Mutating a nanobody against a DtxR-type helix-turn-helix protein

A methionine on one of the target's helices stood out at this site, with several side chains from the nanobody's CDR2 gathered around it. The target was an HTH DtxR-type domain-containing protein from the Terrabacteria group. All structures and binding changes here were computed, not measured.

Target sequence: MESKKYSESLENYLEAICMHGGINVRSIDLAKQLKVSRASVNKAINTLIEEGLVEKELYGDISLTPKGKEISHKILWKHNLLKSFLINILKVEPEIANEEACGIEHSISDETGRKLEKFMEQLKTE

Starting nanobody: QVQLVESGGGLVQPGGSLRLSCAASGSRIPNLVVGWYRQAPGEQRESVASMISADLSSYADSVKGRFTISRDNAKNTVALQMNSLKPEDTAVYYCHAFEFYTPSGPQYWGQGTQVTVSS

Backbone model:
């Protein structure tokens, strides 16, 4: 059974950090991408540090811990899979597809994701 | 294991353009999250652009709208098109990658290519 330990909001921060490379990510880039204040980023980052998922580097840059990488990779995998399905199979406009993938990714199980991925791979070979 | 080799740096005037290339070996680009970092003298290495898939990329706010990351799966390369260059873009640019499906796997770095923007 998949366990959801973290809120959608915190998962969105983990995903964003991973999308920027996961190492020495600047808080301003997260604030702009997520459309939140720097204060909100700082609060979320402190929570993620308490959970052992990120750490602050010299000068306040943010990096994923190994545990943070595992969780964020899974979230990013679902986002990428859903966005690709929406754009390439259903022909949804990319900006809309991104927004909808963000809304869906936190709600599907790993098993559903694996089945969708397998289905999409079969379409590429056929 | 995975090796990354950058090319395309150089000296350019403000407002100019450069195209950086990162050639990967030891793994295929679709299996990697590949991106670019840069480091100016006396500063920390910072994230510039990253490409997770053909449909998903991210940019630092400071370069959004000016830089475009792209891939060529046949050549196993990732490129960074840099337009409207400014003096503050002067840095060593590093290709960075990690394997997408191996969460605890290693990080890979190229040796860097110098970009200098000055009049």

Numbering runs sequentially along each chain, with no antibody scheme. Mutations always refer to the binder, and each mutant was built on and compared with the best design so far, called the working design.

The first mutant combined Ser58→Asp in CDR2 with Pro103→Glu in CDR3. Ser58 had packed on the target's Met19 and His20, and Pro103 on its Glu70 and His73. The model suggested that the pair greatly hindered recognition, and it gave no reliable pose. A carboxylate beside Glu70 may have been repelled, though either mutation could have been responsible.

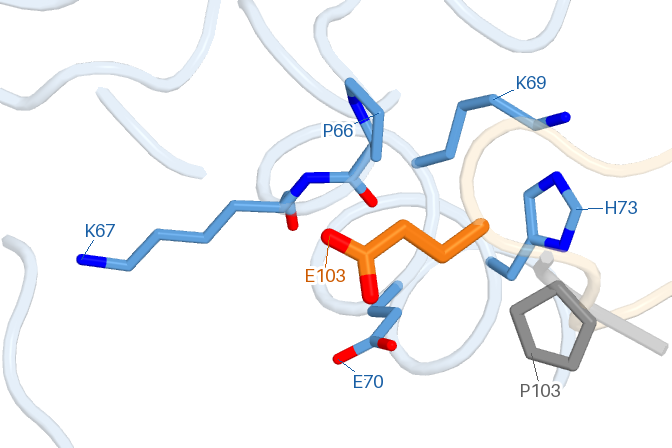
Pro103→Glu overlaid on the earlier pose near target Glu70 and His73, with the old side chain gray, the new one orange and target residues blue. Each close-up shows one of several predicted models, with close polar atoms joined by dashes; a bond that most other predictions lack is treated as absent in the text.

Phe100→Trp came with Pro103→Asp. Phe100 had rested on the target's Leu76 and Trp77, and Pro103 on Glu70 and His73. Against the working design, this mutant was predicted to be far worse. It could not be placed confidently, perhaps because the indole was too bulky or because acid again faced acid.

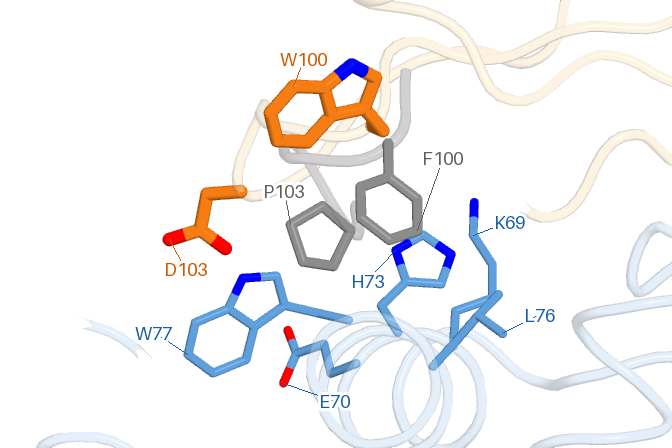
Phe100→Trp and Pro103→Asp overlaid on the earlier pose, with target Glu70, His73, Leu76 and Trp77.

Leu56→Tyr and Pro103→Gln replaced a leucine lying against target Met19 and His79, and the same proline. The predicted outcome was a large loss of affinity, with no dependable pose. Glutamine is neutral, so charge could not explain all the proline mutants. Losing the ring's rigidity might, but each had a second mutation.

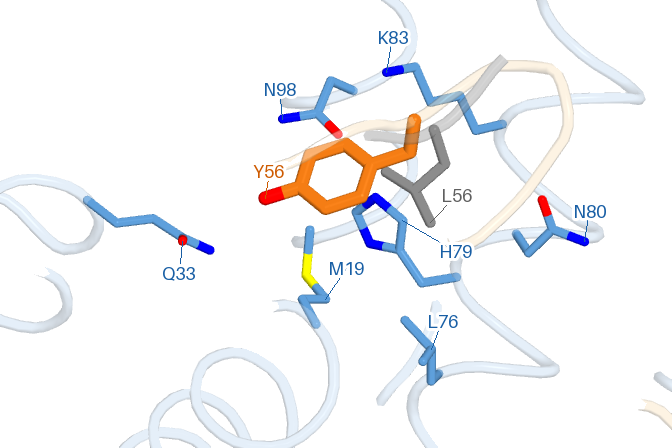
Leu56→Tyr overlaid on the earlier pose, near target Met19, His79 and Asn80.

Ser58→Leu was paired with Ser104→Tyr. Ser58 had sat against the target's Met19 and His20, while Ser104 only grazed its Glu70. For this binder, the pair was predicted to hinder binding severely. Without a trustworthy pose, the contacts offered no explanation.

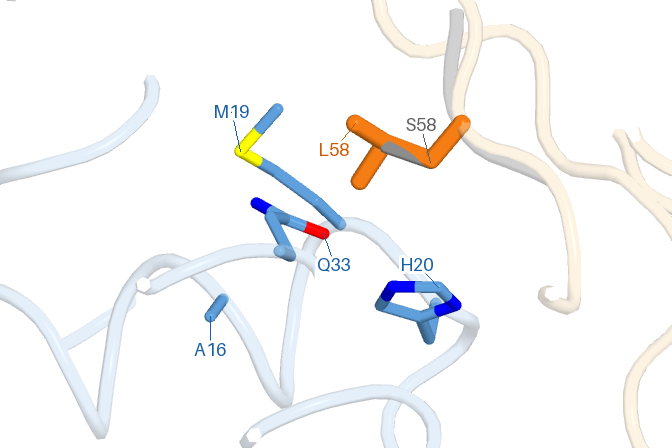
Ser58→Leu overlaid on the earlier pose, beside target Met19 and His20.

Ser53→Arg and Tyr101→Lys came next. Ser53 had hydrogen-bonded to target Asn80, and Tyr101 had packed on Trp77 and hydrogen-bonded to Glu117. With these mutations, the modelled binder appeared to bind far less tightly, and its placement was uncertain. A long arginine may have been unable to reproduce serine's short-range bond, although the lysine could also have mattered.

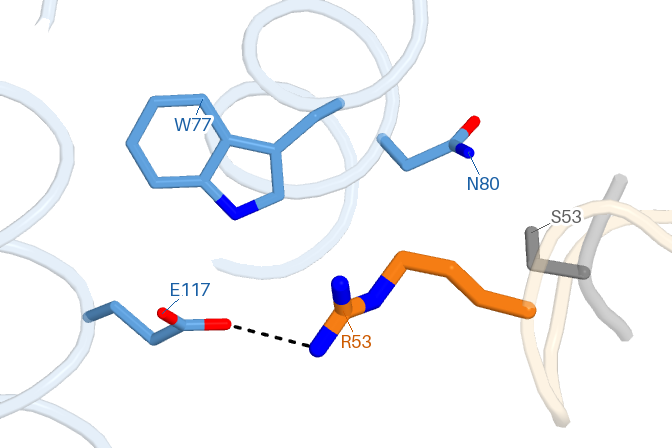
Ser53→Arg with target Trp77, Asn80 and Glu117.

Asp55→Tyr was tried alone in CDR2. The aspartate had packed on target Ile87 and hydrogen-bonded through its own backbone to Lys83. The model suggested that this enhanced recognition, and it became the working design. Tyrosine kept those contacts, packed on Lys83 and hydrogen-bonded to Asn88. Its ring probably suited the nonpolar surface of Ile87 and the lysine stem while reaching a polar partner beyond. Elsewhere, binder Ser58 gained a hydrogen bond to the Met19 backbone, and the Phe100 backbone gained one to target His73.

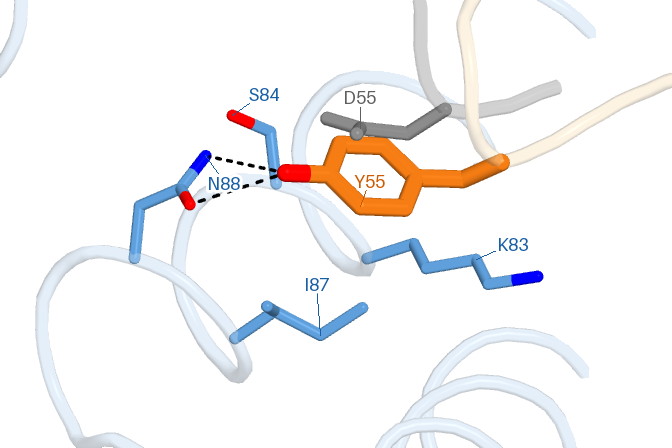
Asp55→Tyr with target Lys83, Ser84, Ile87 and Asn88.

Tyr101→Leu, also alone, removed a CDR3 side chain that hydrogen-bonded to target Glu117. Compared with the working design, the prediction was far worse, and no convincing pose emerged. Leucine cannot make that bond, which may have mattered in this particular background.

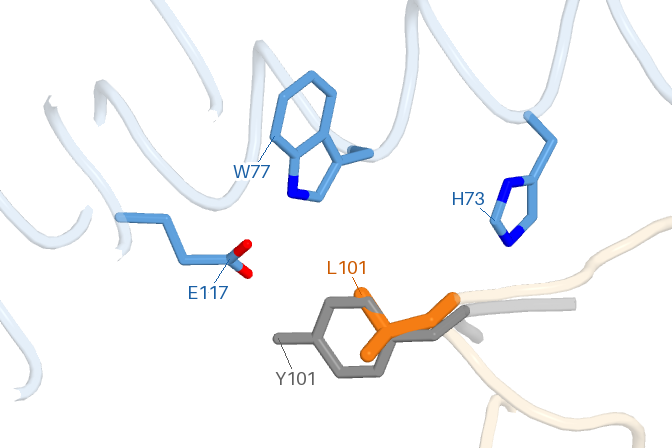
Tyr101→Leu overlaid on the earlier pose, with target His73, Trp77 and Glu117.

Ser104→Ile and Gln107→Asp changed CDR3 together. Ser104 had by then been hydrogen-bonding to target Glu70, and Gln107 packed on Ile23. The predicted outcome was a gain of affinity, and both were carried forward. Asp107 stayed on Ile23 and formed a salt bridge with Lys69, while Ile104 only brushed Pro66 and Glu70. The charge pair was a plausible reason, though it was not isolated. The gain came despite losing the recent Ser58 and Phe100 hydrogen bonds and the packing of Pro103 on target His73.

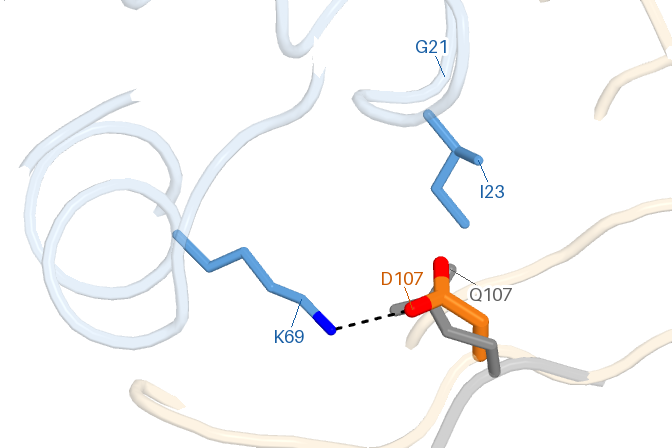
Gln107→Asp with target Gly21, Ile23 and Lys69.

Ser58→Asn was combined with Gly105→Gln. The serine had packed on target Met19 and His20, and the glycine had scarcely reached Lys69. For this binder, the pair was expected to hinder binding greatly, and no reliable pose was found. Asparagine may have fitted poorly, or CDR3 may have needed glycine's backbone freedom.

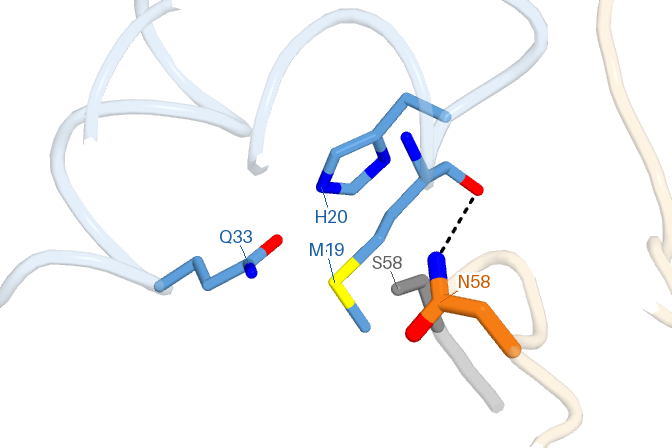
Ser58→Asn with target Met19, His20 and Gln33.

Ile52→Phe came with the reversion Tyr55→Asp. Ile52 had nestled among target Met19, Leu76 and Asn80, while Tyr55 engaged Lys83, Ile87 and Asn88. With both, the binder was predicted to bind far less tightly and had no settled pose. The reversion gave up an earlier gain, and phenylalanine may also have crowded the isoleucine's niche.

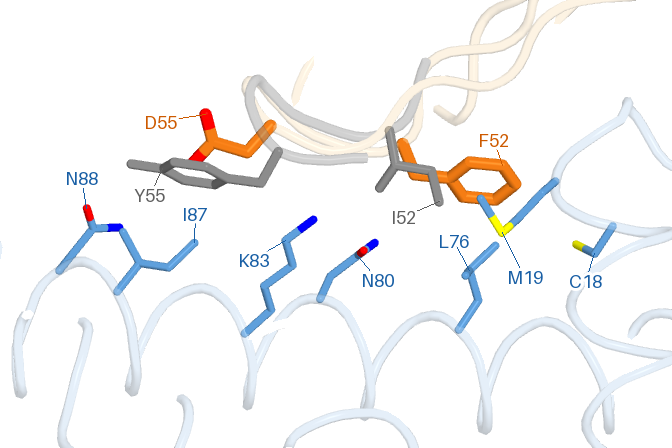
Ile52→Phe and Tyr55→Asp with target Met19, Leu76, Asn80, Lys83, Ile87 and Asn88.

Tyr59→Leu and Asp107→Phe replaced a tyrosine that skimmed target His20 and the aspartate contacting Ile23 and Lys69. The model suggested that this strongly hindered recognition, leaving the pose uncertain. Phenylalanine cannot form the salt bridge, a likely cost, though Tyr59 might also have supported the nanobody's own structure.

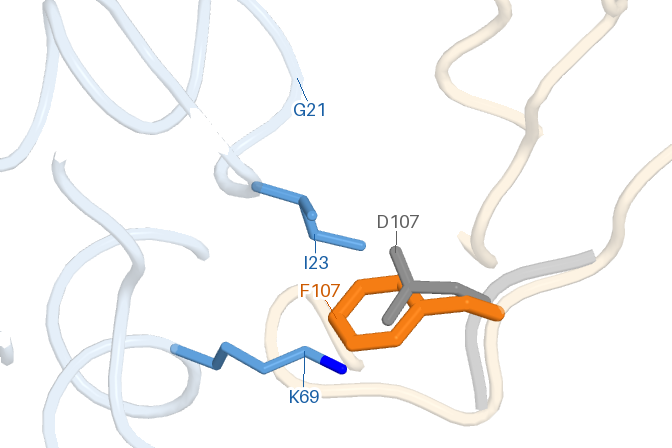
Asp107→Phe overlaid on the earlier pose, with target Gly21, Ile23 and Lys69.

Arg28→Met in CDR1 and Met51→Tyr in CDR2 changed residues with no steady hold on the target. Against the working design, the mutant was predicted to be better, and both were kept. Neither new side chain made steady contact either, but binder Ser58 regained its hydrogen bond to the Met19 backbone. Any effect was presumably indirect, perhaps through loop shape.

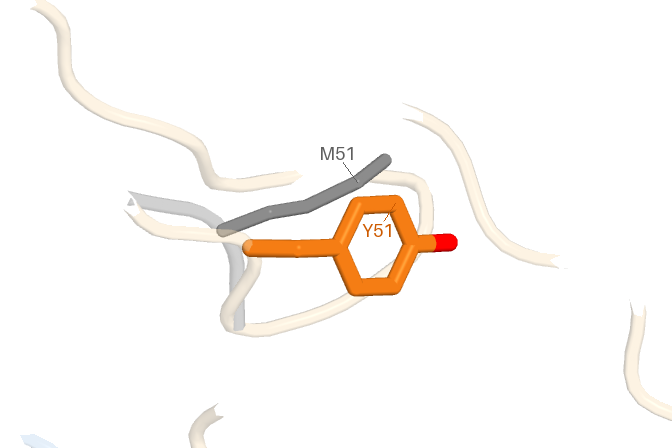
Met51→Tyr, with no target residue close enough to be drawn.

Ile52→Leu was paired with Phe100→Pro. Ile52 had touched target Met19, Leu76 and Asn80, and Phe100 at this stage lay on Trp77 and Asn80. The predicted outcome was a large loss of affinity. Leu52 kept Met19 and Leu76 but lost Asn80, and Pro100 touched only Leu76. Binder Tyr55 slipped from Ser84 and Asn88 toward Pro94, while binder Tyr37 gained a hydrogen bond to the His20 backbone. Removing the aromatic ring may have let the interface shift, though the leucine could have contributed.

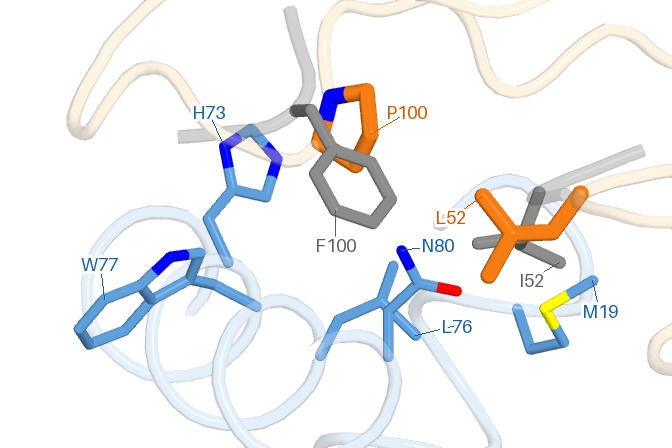
Ile52→Leu and Phe100→Pro with target Met19, His73, Leu76, Trp77 and Asn80.

Ser58→Thr accompanied Ile104→Phe. Ser58 had packed on target Met19 and His20 and bonded to the Met19 backbone, while Ile104 lay on Lys69 and Glu70. For this binder, the pair was predicted to be roughly binding-neutral, and it was not adopted. Threonine preserved the serine's contacts, probably because it also holds a hydroxyl near the backbone. Phe104 touched only Glu70, and some packing by binder Tyr55 and Leu56 was lost as Gln44 picked up target Leu58.

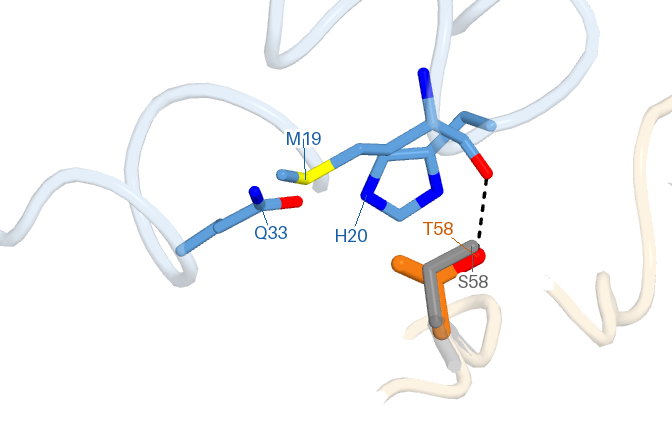
Ser58→Thr with target Met19, His20 and Gln33.

Ser58→Tyr and Tyr101→Leu replaced that same serine and a tyrosine now packing on target Trp77. With them, the modelled binder appeared to bind less tightly. Tyr58 still packed on Met19 and His20 but traded the Met19 backbone bond for one to His20, and Leu101 packed on Lys74 and Trp77. A hydroxyl held so far out may have suited the spot less well, though the leucine's share was unknown.

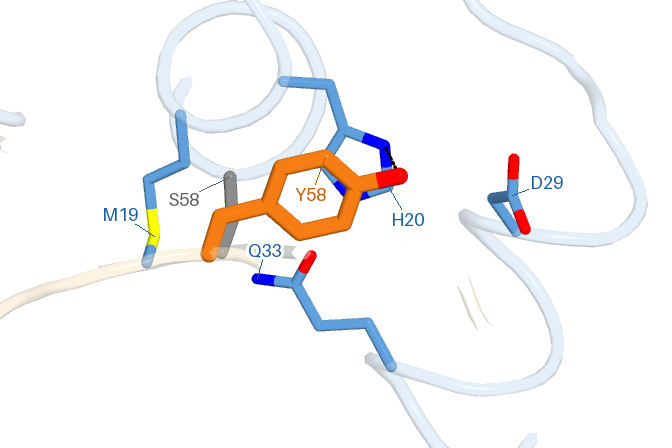
Ser58→Tyr with target Met19, His20, Asp29 and Gln33.

Ser57→Thr was then tried with Tyr101→Leu. Ser57 had just grazed target Met19, and Tyr101 had rested on Trp77. The model suggested that the pair enhanced recognition, and both were kept. The new side chains touched those same partners only lightly, while framework Gln44 packed on target Leu58 and hydrogen-bonded to its backbone. Local contacts did not explain the gain. Leu101 had fared very badly earlier, so its effect apparently depended on context, perhaps because Tyr101 no longer bonded to Glu117 here.

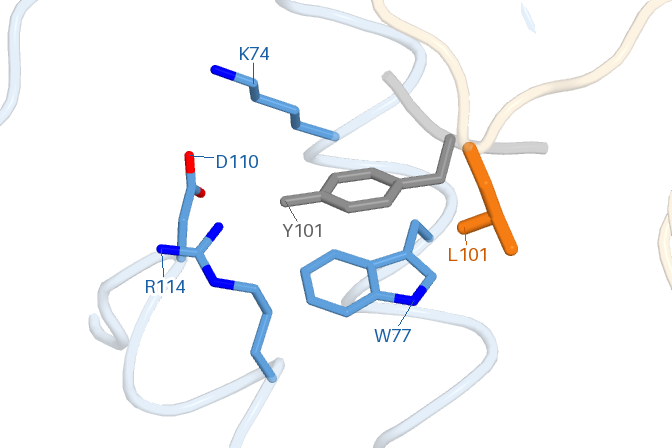
Tyr101→Leu with target Lys74, Trp77, Asp110 and Arg114.

That mutant was the best overall, with a confidently modelled interface and far better predicted binding than the start. It carried Arg28→Met, Met51→Tyr, Asp55→Tyr, Ser57→Thr, Tyr101→Leu, Ser104→Ile and Gln107→Asp.

Final nanobody: QVQLVESGGGLVQPGGSLRLSCAASGSMIPNLVVGWYRQAPGEQRESVASYISAYLTSYADSVKGRFTISRDNAKNTVALQMNSLKPEDTAVYYCHAFEFLTPIGPDYWGQGTQVTVSS

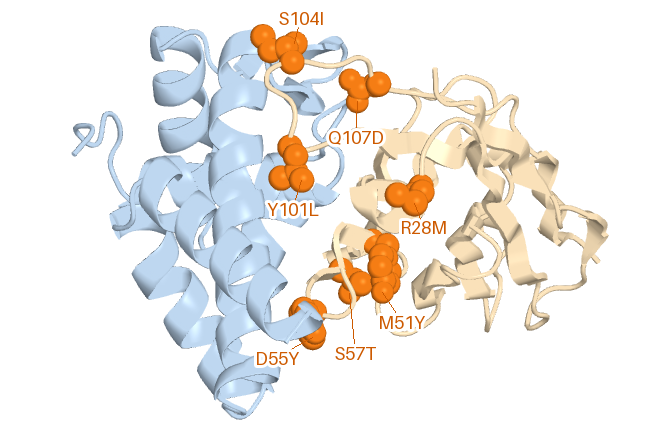
The whole final complex, with the target pale blue, the binder pale orange and side chains that differ from the start as orange spheres.

For this target, the predictions favored a close CDR2 fit around Met19 and the helix bearing Asn80. On the binder, that meant isoleucine at 52, leucine at 56 and small hydroxyl side chains at 53 and 58. Tyrosine at 55, reaching target Lys83, Ile87 and Asn88, was the only gain traced to a single mutation. In CDR3, they favored phenylalanine at 100 against target His73 and Trp77 and aspartate at 107 opposite Lys69. Binder Phe98 and the framework contacts, including the salt bridge from Glu46 to target Arg26, also carried the interface but were never varied.

The predictions argued against enlarging binder positions 52, 53, 56 and 100, replacing Pro103 or Gly105, and putting anything but serine or threonine at 58. Those cautions all came from paired mutations, so they remained tentative. Position 101 had no fixed preference and needed judging in each background.